The target is a HicB family protein from Kyrpidia spormannii.

Target sequence: MRFLLSGYRFKVEYQQEDDGTFTGTLDAFDIAANAPTVEELKRELAKEAVEYANEYMEEFQLYFNVPNRKHHAPYVLNVLIQDDLAGVVGLLDA

Starting nanobody, numbered sequentially along the chain: QVQLQESGGGLVQAGGSLRLSCAASGRISSIVVMGWYRQAPGKERELVATILSEEVRKYADSVRGRFTIARDNAKNTVYLQMNSLNPEDTAVYYCNAITLADNRLETVHYWGQGTQVTVSS

Backbone model:
């Protein structure tokens, strides 16, 4: 089920820092995180995406009616339909 | 705390149409997404259509152009108009509603009991 819908996936851009940790971003939501491994980075970015999707829906009229955020709605939908965090991680392409 | 009741299923010949309805009750103000899934015998449940708003809808590739999802917020009801039905559309159709969890990190899925759609050749 988590991978039945195509499109509206996230590209993860990341780099390793001098201290060995990884900093990365989700392209669609402009979300950033830092973690000790790429696997943990993806999990943190997924948590942030879920939190953003929840915030988006709590204030839908505010978020959807802002030009820079309207195009986020299909991605928000794709996040919200996932059964669990693992499903959301599955939307991330590193 | 959300109850979903499907209706509108039945037997129809290939090429025909059906309209499914799903009425939501309970804590309906918390529902953010509604949708339809289906499960054929021996198959996994699959997404058919989902709706966040009138402008934000998504369909499975197998039903695009034939099925339309719509939501009537005044009646707290979601509809699935199914046209050009073929035998491969035969399944139990389930209504789904998604609410936000209090922790802001999870969603909660609610399911109806299902309505049978049978398409004869």
């Amino acid at each position: 089920m988590r991978f039945l819908l195509s499109g509206y996936r996230f590209k993860v851009e990341y780099q390793q820092e001098d201290d060995g940790t990884f900093t990365g971003t989700l392209d669609a939501f402009d979300i950033a995180a830092n973690a000790p491994t790429v696997e943990e980075l993806k999990r943190e970015l997924a948590k942030e995406a879920v939190e953003y999707a929840n915030e988006y829906m709590e204030e839908f009229q505010l978020y959807f009616n802002v030009p820079n955020r309207k195009h986020h709605a299909p991605y928000v939908l794709n996040v919200l339909i996932q059964d669990d965090l693992a499903g959301v991680v599955g939307l991330l392409d590193a | 705390q959300v109850q979903l009741q499907e209706s509108g299923g039945g037997l129809v010949q290939a090429g025909g149409s059906l309209r499914l309805s799903c009425a939501a009750s309970g804590r309906i103000s918390s529902i953010v997404v509604m949708g339809w899934y289906r499960q054929a015998p021996g198959k996994e449940r699959e997404l058919v259509a989902t709706i966040l708003s009138e402008e934000v809808r998504k369909y499975a590739d197998s039903v695009r152009g034939r099925f339309t999802i719509a939501r009537d917020n005044a009646k707290n009801t979601v509809y699935l108009q199914m046209n050009s039905l073929n035998p491969e559309d035969t399944a139990v159709y389930y209504c789904n509603a998604i609410t936000l969890a209090d922790n802001r990190l999870e969603t909660v899925h609610y399911w109806g009991q299902g309505t049978q759609v049978t398409v004869s050749s």

All structures and outcomes here are computed predictions that only experiments could confirm.

## Candidate 1

Binder L100, in CDR3, touches N54 on a target helix. How does L100Y compare with the starting design, the first template?

Result: It ranks far worse, and the template stays. No reliable complex is predicted, so there are no new contacts to explain the loss.

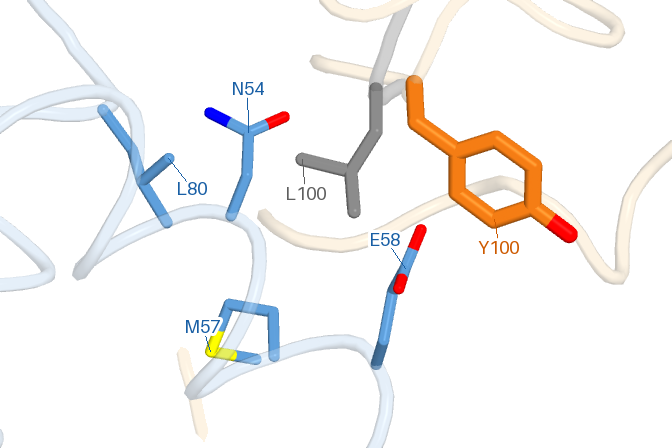
L100Y overlaid on the template's pose near target N54, M57, E58 and L80, with the old side chain gray, the new one orange and target residues blue. Each close-up shows one of several predicted models, with close polar atoms joined by dashes; only those that persist from model to model count as bonds in the text.

## Candidate 2

Binder L52, in CDR2, rests against target M57, F60 and L77, while L105 in CDR3 only grazes target K47, V50 and E51. What follows from L52F with L105F?

Result: A large predicted loss, with no dependable pose. A ring may crowd the space around position 52, but the substitutions are not separated.

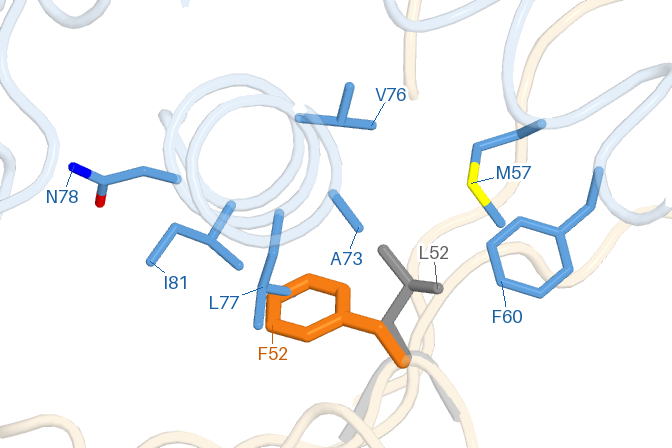
L52F overlaid on the template's pose near target M57, F60 and L77.

## Candidate 3

Binder K58, in CDR2, contacts target L5, and L100 contacts target N54. What do K58A and L100F do together?

Result: The candidate ranks better and becomes the template. A58 touches target F3 and L5, and F100 reaches target L80 as well as N54. Binder E55 and R57 gain backbone hydrogen bonds to target M1, though R57 also sits near the like-charged target R2. Alanine may let CDR2 approach the target's N-terminal strand while the ring adds hydrophobic contact; either could account for the gain.

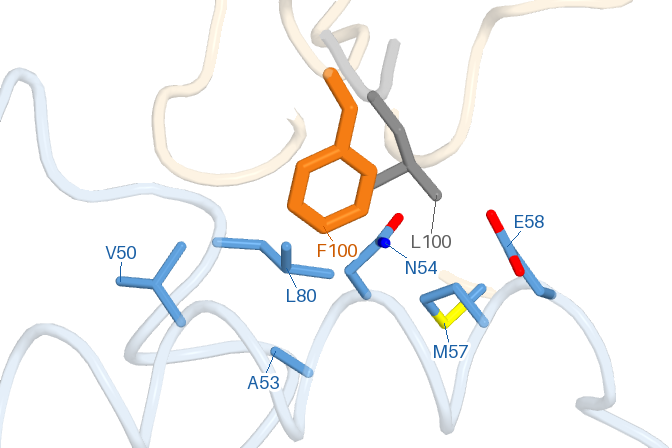
L100F with target N54, M57 and L80.

## Candidate 4

Binder R57 makes backbone hydrogen bonds with target M1 and F3, close to target R2. How does R57A fare?

Result: A predicted gain, and R57A is carried forward. A57 keeps those bonds and touches target R2, while framework D61 gains a hydrogen bond to target S6. Removing repulsion between the arginines probably helps, and backbone pairing needs no long side chain.

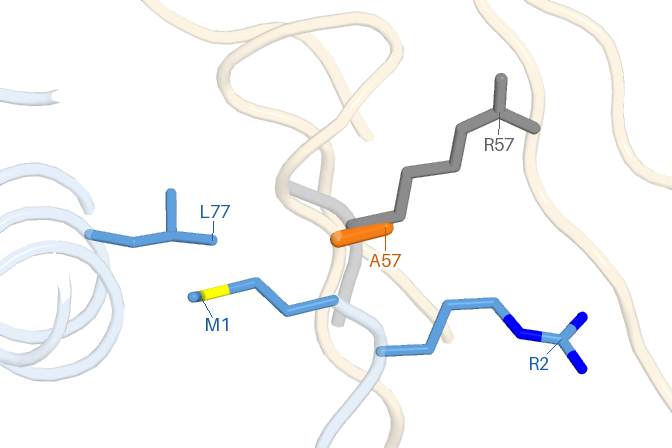
R57A with target M1, R2 and L77.

## Candidate 5

Binder A58 lies against target F3 and L5, and F100 against target N54, M57 and L80. Where do A58V and F100Y rank?

Result: Worse than the template. V58 touches target L5, P74 and L77 but not F3, and Y100 retains only target M57. Binder V56 loses target M1 and F3, suggesting that valine pushes CDR2 off the strand, though tyrosine may contribute.

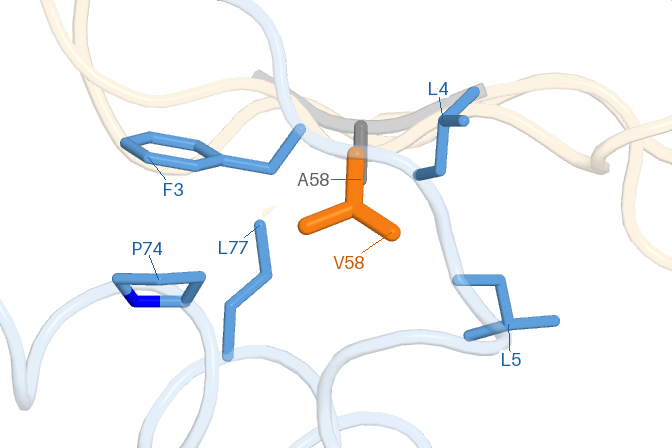
A58V with target F3, L5, P74 and L77.

## Candidate 6

Binder Y59 leans on target R2 and pairs its backbone with target F3 and L5; I98 in CDR3 touches target I81. What comes of Y59L with I98Q?

Result: The pair is predicted to bind worse. L59 keeps the pairing but loses target R2, and Q98 trades I81 for a hydrogen bond to the target's L80 backbone. That bond apparently cannot offset the lost packing.

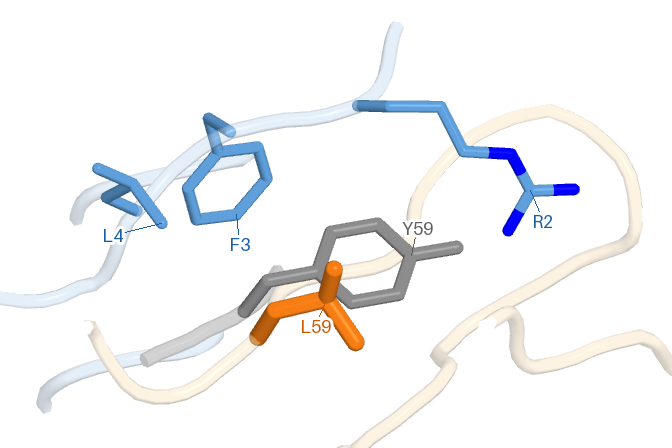
Y59L with target R2, F3 and L4.

## Candidate 7

Binder V56 sits among target M1, F3, F64 and A73, and F100 meets target N54, M57 and L80. How do V56S and F100L compare?

Result: They rank worse. S56 only brushes its neighbours, and L100 touches target N54 and E58 instead of M57 and L80. Both substitutions give up hydrophobic contact, so either may be responsible.

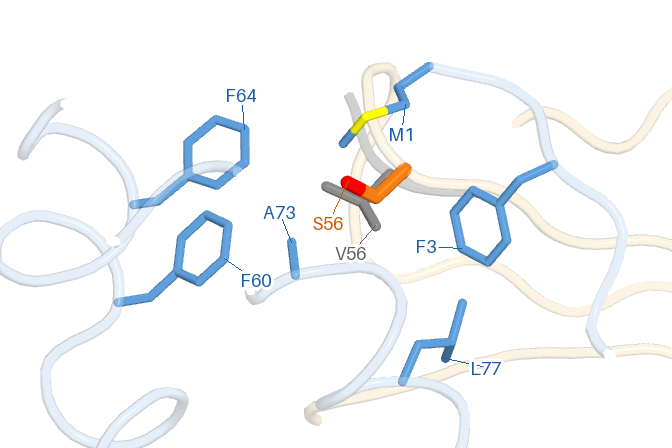
V56S with target M1, F3, F64 and A73.

## Candidate 8

Binder F100 contacts target N54, M57 and L80, and L105 touches target E51. What happens with F100Y and L105F?

Result: This candidate is predicted to bind better and takes over as template. Y100 keeps target N54 and L80. F105 spreads across target K47, V50, E51 and L85, with a backbone hydrogen bond to L85. Binder R104 gains a salt bridge to target E51, E106 meets target D84, and T107 bonds to the target's D83 backbone.

The larger ring plausibly anchors CDR3, although neither substitution is isolated. Both Y100 and F105 appeared in earlier losses, so context evidently matters.

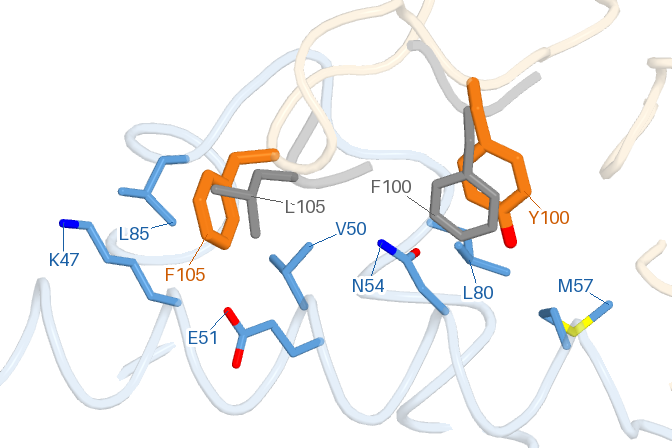
L105F and F100Y with target K47, V50, E51, N54, L80 and L85.

## Candidate 9

Binder A57 holds target M1 and F3 through backbone hydrogen bonds. What is the effect of A57F?

Result: It ranks far worse. F57 keeps the bonds and touches target R2, but binder Y59 loses its hydrogen bond to R2, V56 loses target M1, and V32 loses target M57. Bulk here may disturb neighbouring contacts, consistent with alanine also outranking arginine.

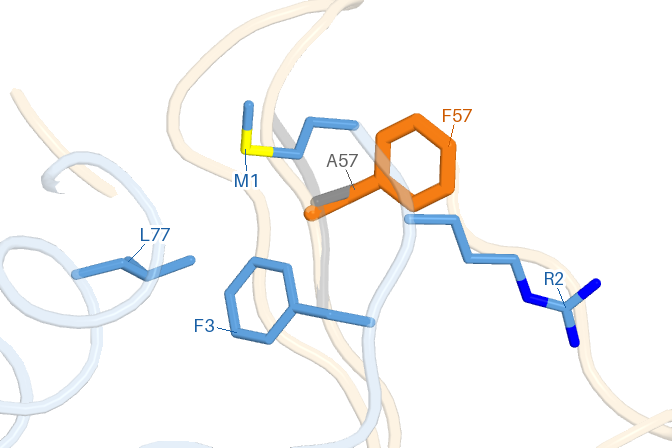
A57F with target M1, R2 and F3.

## Candidate 10

Binder V56 contacts target M1, F3, F64 and A73, while F105 covers target K47, V50, E51 and L85. How does V56L with F105L fare?

Result: It ranks about the same, and the template stays. L56 exchanges target F64 for F60 and L77, while L105 only skims target V50 and N54. Binder E54 gains a salt bridge to target R2, and Y100 a hydrogen bond to target N54. These gains may balance the lost ring contacts.

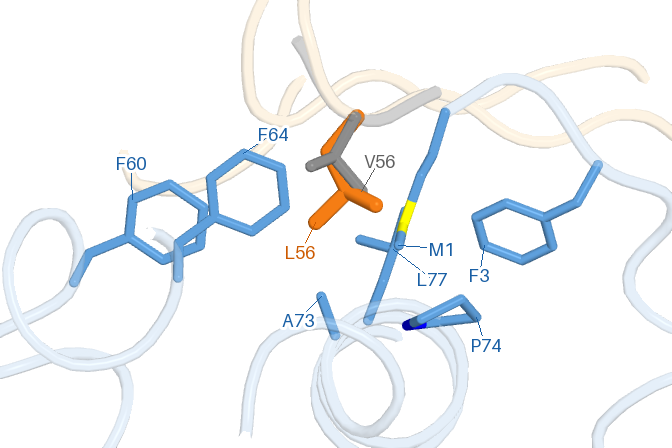
V56L with target M1, F3, F60, F64, A73 and L77.

## Candidate 11

Binder Y100 touches target N54 and L80, and F105 lies along target K47, V50, E51 and L85. What do Y100R and F105P bring?

Result: A predicted loss. R100 forms a salt bridge with target E58, and both new residues hydrogen-bond to target N54, but the L80 and L85 contacts disappear. Proline lacks a backbone NH and restricts loop shape, so it may unsettle CDR3, though arginine's share is unknown.

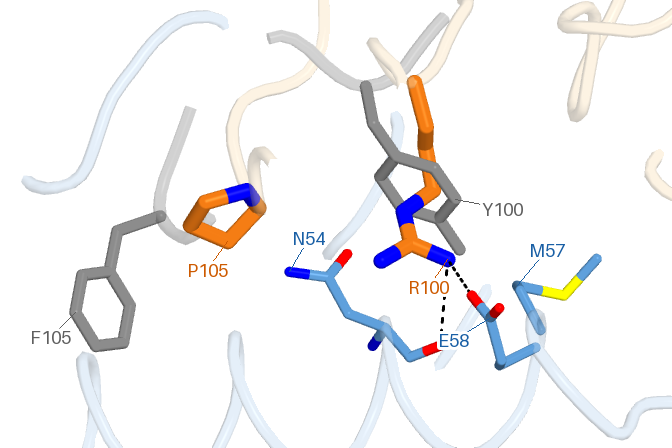
F105P and Y100R near target N54, M57 and E58, with the old binder overlaid on the new pose.

## Candidate 12

In CDR2, binder T50 touches target L77 and I81, while E55 contacts target F64 and bonds to the M1 backbone. Where does T50I with E55G land?

Result: It is predicted to bind far worse. I50 adds target L5, but G55 scarcely reaches target M1, and binder V56 loses target M1 and A73. Flexible glycine may loosen the strand pairing, or isoleucine may shift the loop.

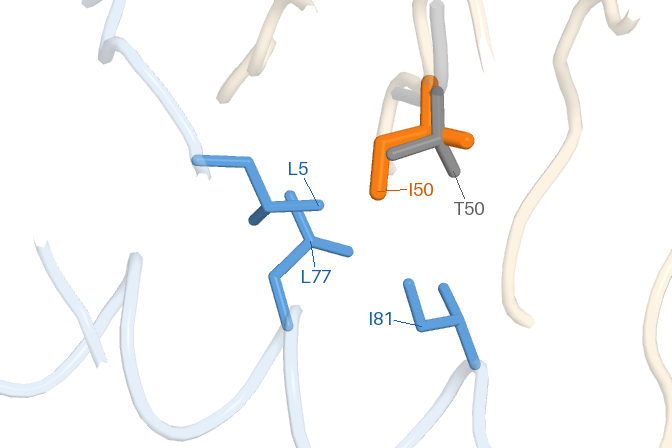
T50I with target L5, L77 and I81.

## Candidate 13

Binder L52 nestles against target M57 and L77. How does L52N compare?

Result: The predicted loss is large. N52 touches target M57 and F60 but not L77, and binder V33 and T50 lose target L77 too. A polar amide probably suits this hydrophobic patch poorly.

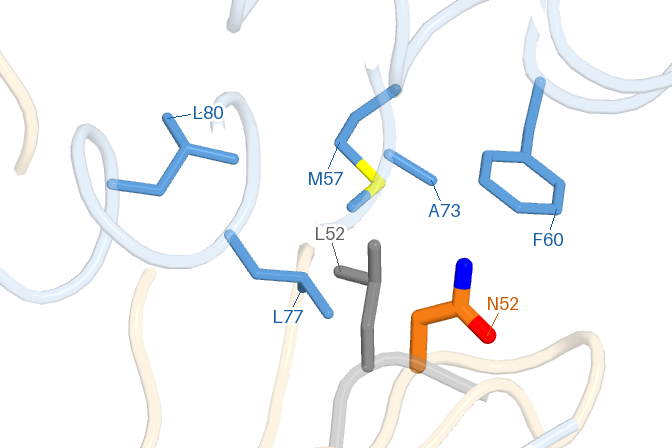
L52N with target M57, F60 and L77.

## Candidate 14

Binder V56 is surrounded by target M1, F3, F64 and A73. What does V56I do?

Result: It ranks worse. I56 gains target F60 and loses M1, while binder F105 loses its backbone bond to target L85. Since leucine was tolerated in a pair, shape may matter more than the extra carbon.

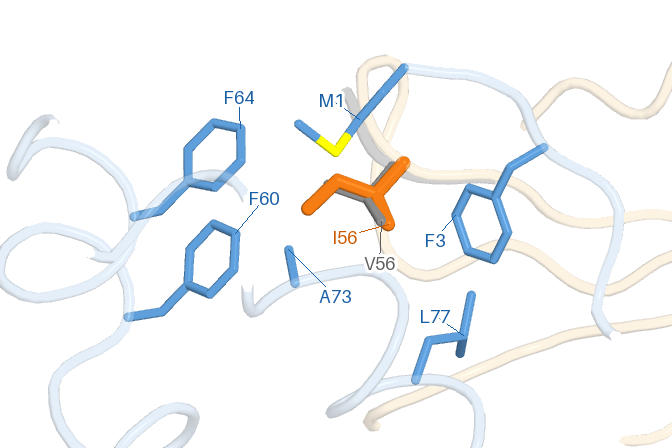
V56I with target M1, F3, F60, F64 and A73.

## Candidate 15

Binder T50 contacts target L77 and I81. Y59 touches and hydrogen-bonds to target R2, and pairs with the target's F3 and L5 backbone. What follows from T50S and Y59W?

Result: Predicted binding is worse. S50 loses target I81. W59 keeps the pairing and adds target L4, but no longer hydrogen-bonds to R2. Losing either threonine's methyl or tyrosine's hydroxyl could explain this.

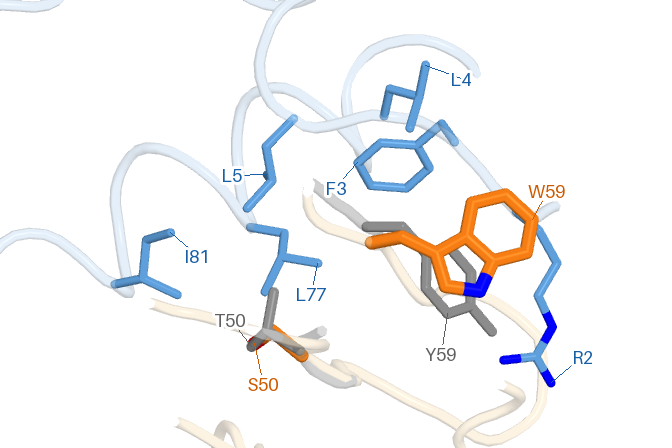
Y59W and T50S with target R2, L4, L77 and I81.

## Candidate 16

Binder V56 meets target M1, F3, F64 and A73, and Y100 meets target N54 and L80. How do V56W and Y100I fare?

Result: They rank far worse. W56 touches only target P74, and I100 only target N54. Binder Y59 and D61 lose hydrogen bonds to target R2, L5 and S6. Tryptophan is probably too large for valine's pocket, though isoleucine may add to the loss.

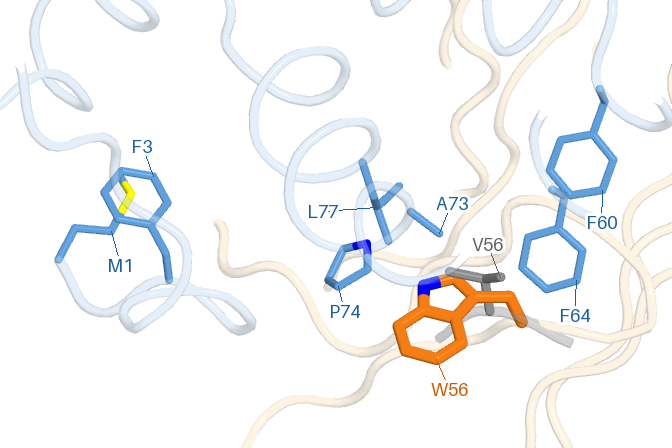
V56W with target M1, F3, F64, A73 and P74.

## Candidate 17

Binder A58 rests against target F3 and L5. What is the outcome of A58F?

Result: A large predicted loss. F58 touches target F3, P74 and L77 but loses L5, and the binder's hydrogen bonds to target R2, L5 and S6 break. The ring likely wedges CDR2 away from the strand.

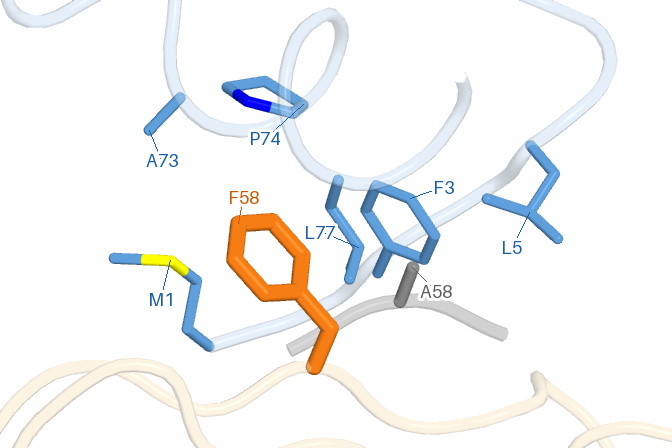
A58F with target F3, L5, P74 and L77.

## What this target wants

Candidate 8 is the best design overall. It carries R57A, K58A, L100Y and L105F, ranks far better than the start, and has a confidently predicted interface.

Final sequence: QVQLQESGGGLVQAGGSLRLSCAASGRISSIVVMGWYRQAPGKERELVATILSEEVAAYADSVRGRFTIARDNAKNTVYLQMNSLNPEDTAVYYCNAITYADNRFETVHYWGQGTQVTVSS

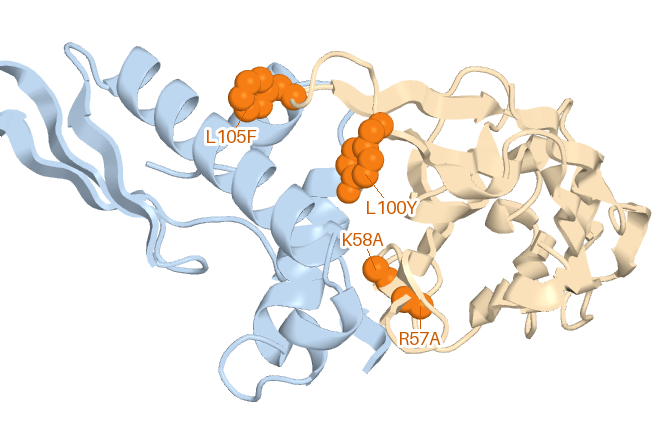
The final complex, with the target pale blue, the binder pale orange and side chains that differ from the start as orange spheres.

The predictions favor a CDR2 whose backbone, at binder positions 55, 57 and 59, pairs with target M1, F3 and L5. Alanine suits binder positions 57 and 58, valine fits the pocket at 56, and Y59 offers target R2 both a ring and a hydroxyl.

Against the target's helices, they favor modest, largely nonpolar side chains: binder L52 against target M57 and L77, supported by binder V33, T50 and I98 around target L77, L80 and I81. In CDR3, the favored pair is Y100, against target N54 and L80, with F105, reaching from target K47 to L85. Support for these rings depends on context: L100Y alone ranks far worse than the start, and F105L costs nothing overall when paired with V56L.

The predictions argue against positive charge beside target R2, bulky rings at binder positions 56 to 58, and a polar residue at 52. Glycine at 55 and proline at 105 are also suspect, though each was tried only in a pair.